The target was curlin from Rubricoccus marinus.

Target sequence: MNIRGFDSASNDALSLPNSNDYVVNQEGFKNRANVMAGGSDNLITIIQDGDQNIAGRDGQAGTGFLLVDGDLNTVSVSQTGNFHRAGVSVVGDNNTSTITQN

Starting minibinder sequence: LDYNWVNDVLKKFGGKAPTVFLDDDEGESEFESTPKNVKMSEEKAEKLKKELEAKEDEELEVEAEVELVDEDTLKIKLRLKRREQ

Computed backbone of the complex, before any changes:
């Protein structure tokens, strides 16, 4: 399991903490999740149930992360079974993106 | 199977659409998104839907729904399923 968040709002000597929620539930074997969120009030949910599923590290994204850059976004990835791979990058505010692979 | 073409199609119709990459060796993949700040006419939305659906072939079923929710919000729902056999 590899989960990461960062604060993109910190740009001077004093910064405010960002409030992002990460929900990661991995069942099974060799599932991987790589997540980055900038901004605030984002919800990122990753559910992996099976073997060798990958969320956020797909090579095609260039960063190796499921990335959210903005505020008030909701991103969900649900992978059931084996060898599913998904990545998503969201830029902006109040966006919802959902990936389901069975 | 990979579905990296989804991102290529979405980029043609707006640089503000989410970037999505799907790769699936089995089963069904579904993607739903509500990108904002998308200046798109009903005509372009229908063209996007048709381009997504045009990727369907003997091995891949593609269902696409594209709806303008309001003047700057788009709703996209895409279902990708590998045909059995």
């Amino acid at each position: 399991m590899n989960i990461r968040g960062f604060d993109s709002a910190s740009n001077d000597a004093l910064s405010l903490p960002n409030s992002n929620d990460y929900v990661v539930n991995q069942e099974g074997f060799k599932n991987r999740a790589n997540v980055m969120a900038g901004g605030s009030d984002n919800l990122i949910t990753i559910i992996q149930d099976g073997d060798q599923n990958i969320a956020g590290r797909d090579g095609q994204a260039g960063t190796g992360f499921l990335l959210v850059d903005g505020d008030l976004n909701t991103v969900s990835v649900s992978q059931t079974g084996n060898f599913h791979r998904a990545g998503v990058s969201v830029v902006g505010d109040n966006n919802t993106s959902t990936i389901t692979q069975n | 199977l990979d579905y990296n073409w989804v991102n290529d199609v979405l980029k043609k119709f707006g640089g503000k659409a989410p970037t999505v990459f799907l790769d699936d060796d089995e089963g069904e993949s579904e993607f739903e998104s509500t990108p904002k700040n998308v200046k798109m006419s009903e005509e372009k939305a229908e063209k996007l839907k048709k381009e997504l659906e045009a990727k369907e072939d003997e091995e891949l079923e593609v269902e696409a729904e594209v709806e303008l929710v309001d003047e700057d919000t788009l709703k996209i729902k895409l279902r990708l399923k590998r045909r059995e056999q």

All complexes described here were modelled, and the binding outcomes drawn from them are predictions rather than measurements.

## Candidate 1

With Asp2Asn + Asp23Glu, the binder was predicted to rank above the starting design. Binder residue 23, in the first strand, retained its backbone pairing and packing with target Arg85, but exchanged their salt bridge for a backbone hydrogen bond to target Gln101. Residue 2 had no stable contact in either form. The added bond may have helped, although neither replacement was isolated. This candidate became the current lead.

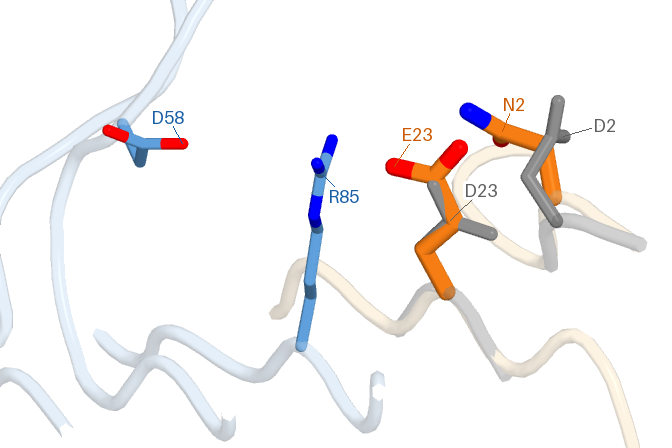
Asp23Glu + Asp2Asn, with target Asp58 and Arg85; old side chains are gray, new ones orange and target residues blue. Here and below, any dashes link polar atoms that lie close in one sampled model; the text goes by what most predictions agree on, which may be fewer bonds.

## Candidate 2

For the Phe21Tyr + Glu32His + Ala64Val variant, predicted affinity stayed about level with the current lead, which was retained. Binder Tyr21 preserved the backbone bond to target Gly87 and rested against target Arg57, a pairing that suits aromatic rings. In the second strand, His32 still bonded to target Thr98 through its backbone. Binder residue 64 remained outside the interface.

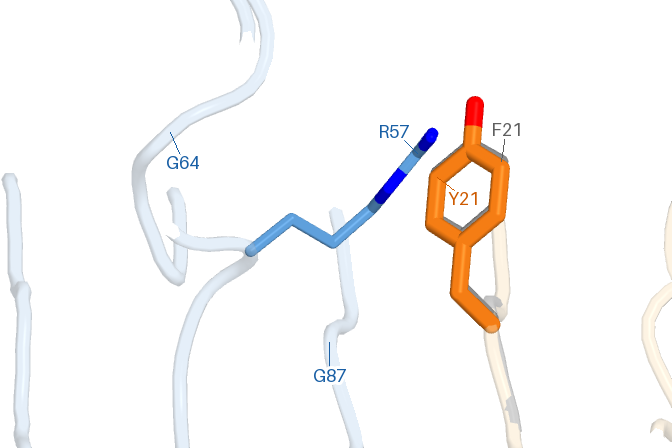
Phe21Tyr, with target Arg57, Gly64 and Gly87.

## Candidate 3

As a variant of the current lead, Phe21Lys + Asp25Ser was a much weaker predicted binder. Lys21 kept the bond to target Gly87 and reached target Gly62, while Ser25, in a loop, bonded to the backbone of target Asn82. These additions may not have compensated for exchanging a hydrophobic ring for a flexible, charged chain.

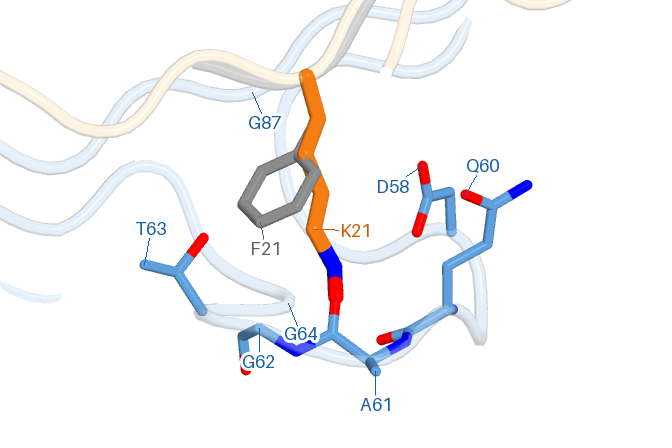
Phe21Lys, with target Gly62, Gly87 and nearby residues.

## Candidate 4

In the models, Val9Ile + Thr34Val + Pro35Asn was a gain for binding. Val34 kept the backbone pairing with target Thr96, trading threonine's additional hydrogen bond for packing against that residue. Asn35, like the proline, only grazed target Asn95, and helical residue 9 made no stable contact. Binder Ser33 lost its interactions with target Thr96 and Ser97. Valine's preference for strands and the removal of proline may have favored a regular second strand. All three replacements were carried forward.

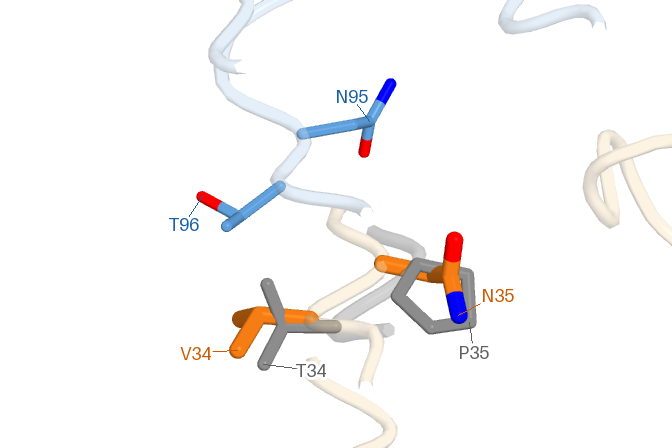
Thr34Val + Pro35Asn, with target Asn95 and Thr96.

## Candidate 5

Following Val20His + Phe21Thr, the target was expected to be bound far less well than by the current lead. His20 gained packing against target Ile99, but Thr21 kept only the backbone bond to target Gly87, losing the ring's packing there. Binder Glu23 also lost its bond to target Gln101. Threonine was plausibly too small to cover the exposed glycine.

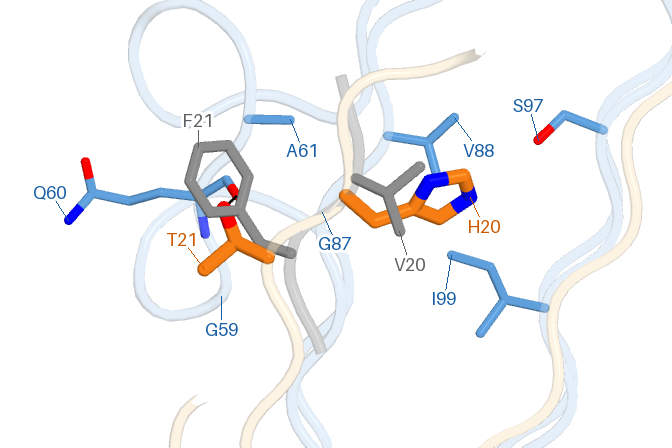
Phe21Thr + Val20His, with target Gly87, Val88 and Ile99.

## Candidate 6

With Phe21Met + Glu26Trp + Glu32Asp, the binder likely ranked below the current lead. Met21 lay against target Arg57 rather than Gly87, and binder Phe31 gained packing with target Ile99. Backbone bonds at positions 21 and 32 survived, while loop residue 26 remained unengaged. Loss of the flat ring, or aspartate's poor strand propensity, could account for the decline.

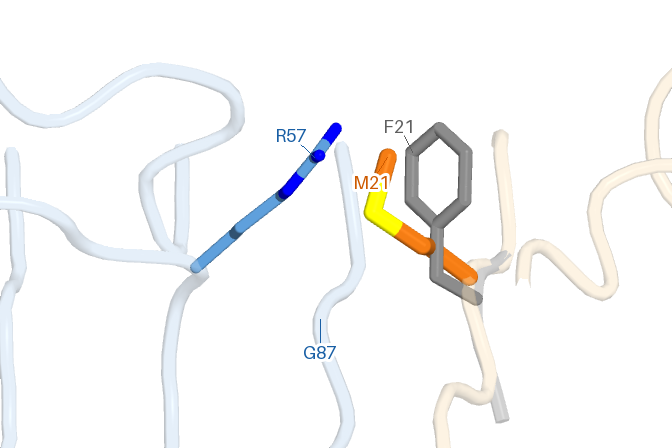
Phe21Met, with target Arg57 and Gly87.

## Candidate 7

For the Glu26Asp + Glu30Ser + Lys36Phe variant, predicted affinity fell sharply relative to the current lead. Ser30 lost the backbone pairing with target Thr100. Phe36 merely brushed target Thr96, whereas lysine had lain against Asn94 and bonded to Asn95. Binder residue 26 still made no stable contact. The second strand thus appeared to have lost two anchors.

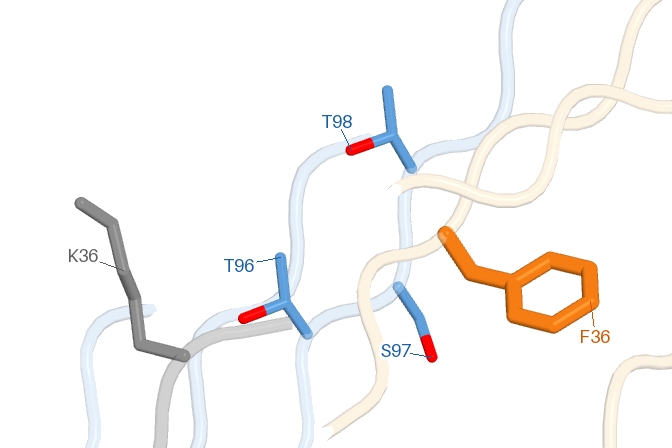
Lys36Phe, with target Thr96, Ser97 and Thr98 and the earlier binder superimposed on the new pose.

## Candidate 8

Glu32Leu + Val34Pro + Asn35Asp was predicted to be a far weaker binder than the current lead, and no reliable complex emerged. Binder residues 32 and 34 had paired with target Thr98 and Thr96. Proline lacks the amide hydrogen used in such pairing, making it a plausible, though unproven, cause.

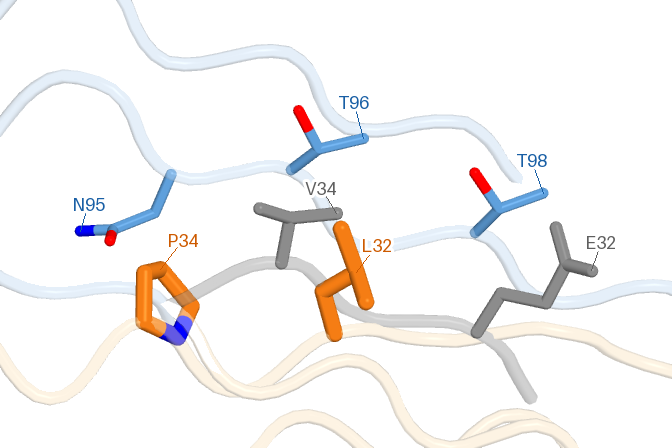
Val34Pro + Glu32Leu superimposed on the earlier pose, with target Asn95, Thr96 and Thr98.

## Candidate 9

Leu22Val + Glu26Asn + Glu32Asp amounted to a predicted loss for binding. The shorter Val22 gave up leucine's hydrophobic contact with target Ile99, and binder Glu23 lost its bond to target Gln101. Asn26 remained unengaged, and Asp32 stayed paired. New packing of binder Asp24, Phe31 and Ser33 against target His84, Ile99 and Ser97, respectively, apparently did not compensate.

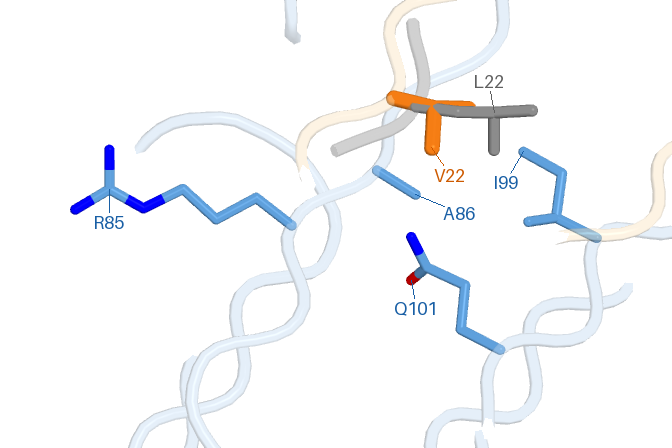
Leu22Val, with target Arg85, Ala86, Ile99 and Gln101.

## Candidate 10

Following Gly27Tyr + Phe31Ser + Lys36Ser, binding was predicted to be much poorer than for the current lead, with no dependable placement on the target. The replacements removed a flexible loop glycine, a ring near target Ile99 and the lysine lying against target Asn94. Any of these could have mattered.

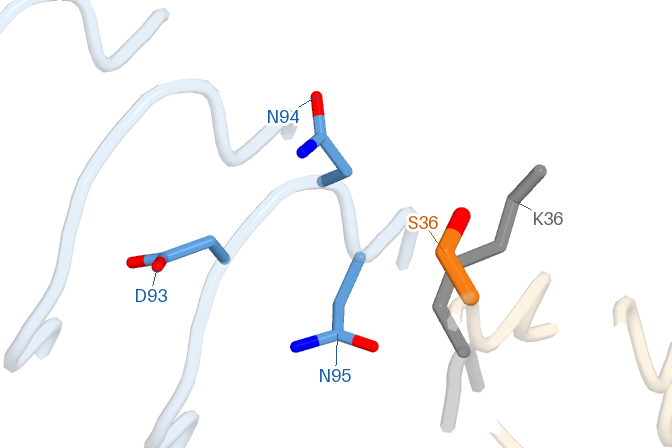
Lys36Ser, with target Asp93, Asn94 and Asn95.

## Candidate 11

With Phe21His + Phe31Asn, the binder likely ranked far below the current lead, and its position on the target was uncertain. The phenylalanines had covered target Gly87 and lightly contacted target Ser97 to Ile99. Making both more polar presumably removed hydrophobic surface needed for binding or folding.

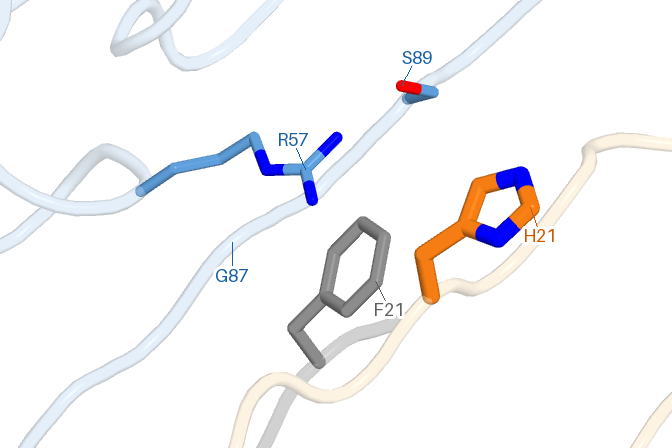
Phe21His, with target Arg57, Gly87 and Ser89.

## Candidate 12

For the Asp25Glu + Glu26Phe + Glu32Gln variant, computed affinity fell relative to the current lead. Binder residue 25 lost a marginal contact with target Phe83, Phe26 found no partner, and Gln32 remained paired with target Thr98. Binder Glu23 even gained a salt bridge to target Arg85, so the contacts did not readily explain the decline.

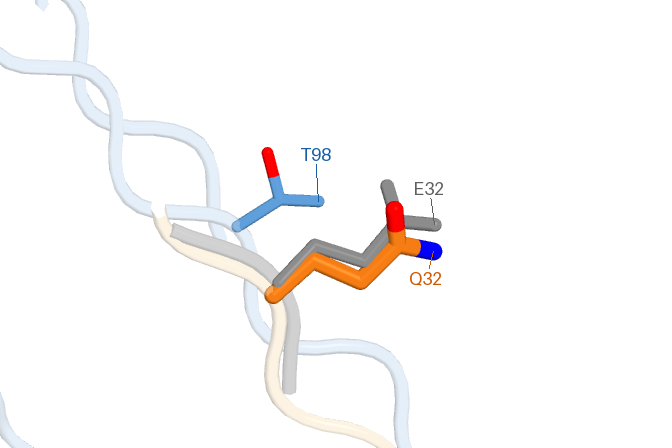
Glu32Gln, with target Thr98.

## Candidate 13

As a variant of the current lead, Leu22Trp + Glu23Asp was a much weaker binder in the models. Trp22 lost the packing with target Ile99, perhaps because its bulk fitted poorly. Asp23 formed a salt bridge to target Arg85 but gave up packing there and the bond to target Gln101. Binder Pro18 gained contact with target Val90, apparently without offsetting these losses.

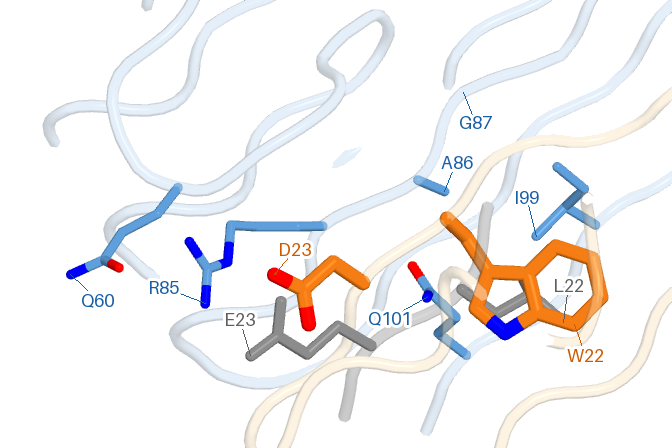
Glu23Asp + Leu22Trp, with target Arg85, Ile99 and Gln101.

## Candidate 14

By prediction, Lys16Gly + Lys47Glu + Leu78Ile was a gain for binding. Loop residue 16 lost a faint contact with target Val91, while binder residues 47, in the second helix, and 78, in the fourth strand, had no stable target contacts. The contacts did not explain the gain, which may have reflected the binder's fold or charge. This candidate became the current lead.

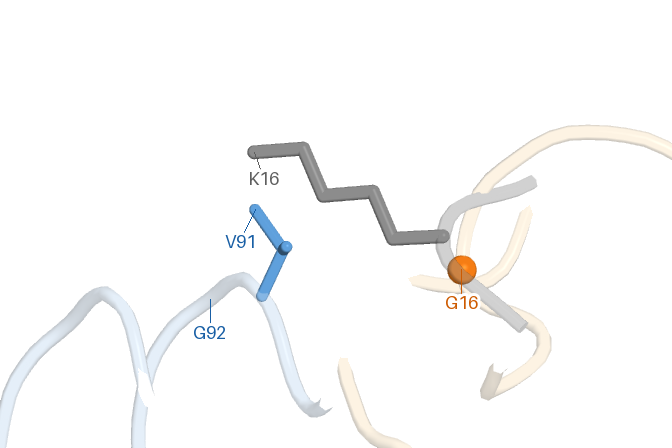
Lys16Gly, with target Val91 and Gly92.

## Candidate 15

Following Phe21Met + Ser29Tyr, the target was expected to be bound much less well than by the current lead. Met21 kept its backbone bond but lacked the packing that Phe21 now made with target Arg57. Tyr29 retained the hydrogen bond to target Gln101 and added packing, yet binder Glu23 lost its own bond to that residue. Loss of the ring or crowding around the glutamine may have contributed.

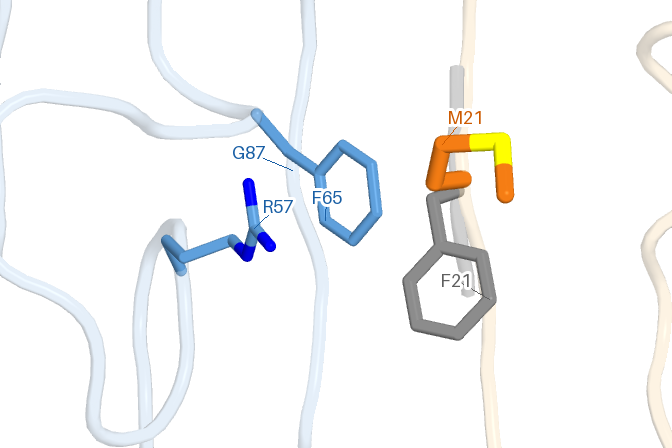
Phe21Met, with target Arg57, Phe65 and Gly87.

## Candidate 16

With Val20Ala + Leu22Ala + Glu28Ala, the binder likely ranked far below the current lead. Ala20 remained a marginal contact, Ala22 no longer reached target Ile99, and Ala28 lost the backbone pairing with target Asn102. Binder Glu23 also ceased packing against target Arg85. The smaller side chains probably left both strands less well supported.

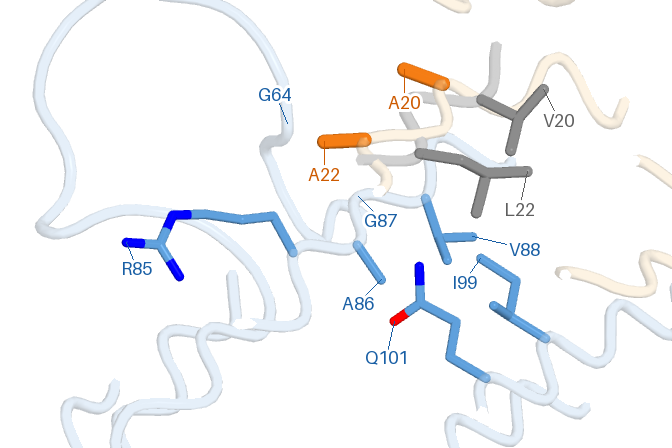
Leu22Ala + Val20Ala, with target Arg85, Val88 and Ile99.

## Candidate 17

For the Asp24Tyr + Asp25Ala variant, predicted affinity dropped relative to the current lead. Tyr24 settled against target Phe83 and His84, which aspartate had only skimmed, and Ala25 lost a slight contact with Phe83. The added packing did not explain the result; the aspartates may have helped shape the binder's loop.

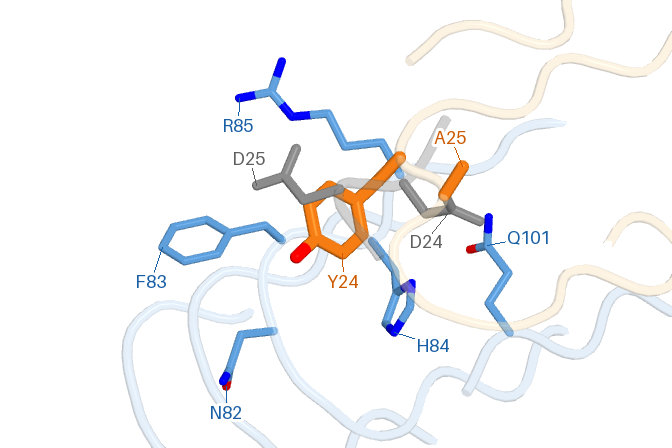
Asp24Tyr + Asp25Ala, with target Phe83, His84 and Arg85.

## Requirements of the target

The best design overall was candidate 14, carrying Asp2Asn + Val9Ile + Lys16Gly + Asp23Glu + Thr34Val + Pro35Asn + Lys47Glu + Leu78Ile. Its predicted binding far exceeded that of the starting design, and its interface was modelled with confidence.

Final sequence: LNYNWVNDILKKFGGGAPTVFLEDDEGESEFESVNKNVKMSEEKAEELKKELEAKEDEELEVEAEVELVDEDTLKIKIRLKRREQ

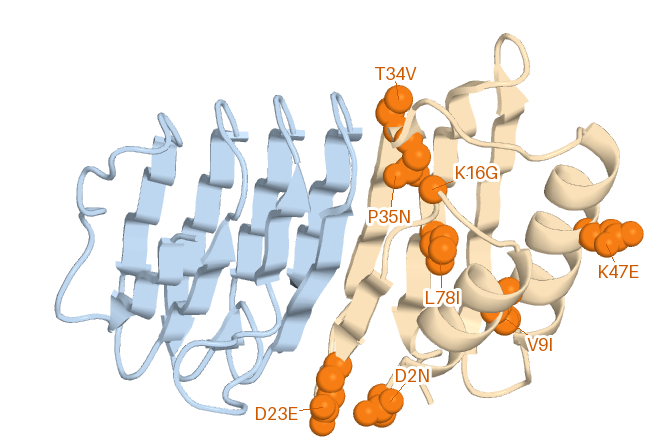
The final complex, with the target pale blue, the binder pale orange and side chains differing from the start as orange spheres.

The predictions favored two binder strands paired with the target's backbone. Binder residues 19, 21 and 23 bonded to target Ser89, Gly87 and Arg85, while residues 28, 30, 32 and 34 bonded to target Asn102, Thr100, Thr98 and Thr96.

Because replacements were always combined, side-chain preferences remained inferences. The models favored phenylalanine, or possibly tyrosine, at binder position 21 beside target Arg57, with Leu22 and Phe31 against target Ile99. They also favored Glu23 and Ser29 bonding to target Gln101, strand-forming valine at 34, and Lys36 beside target Asn94 and Asn95. They disfavored aliphatic or small polar residues at 21, smaller or much bulkier ones at 22, polar ones at 31, and proline within the paired strand. Neither aromatics at loop positions 24 and 26 nor a salt bridge to target Arg85 brought a predicted gain in the combinations tried.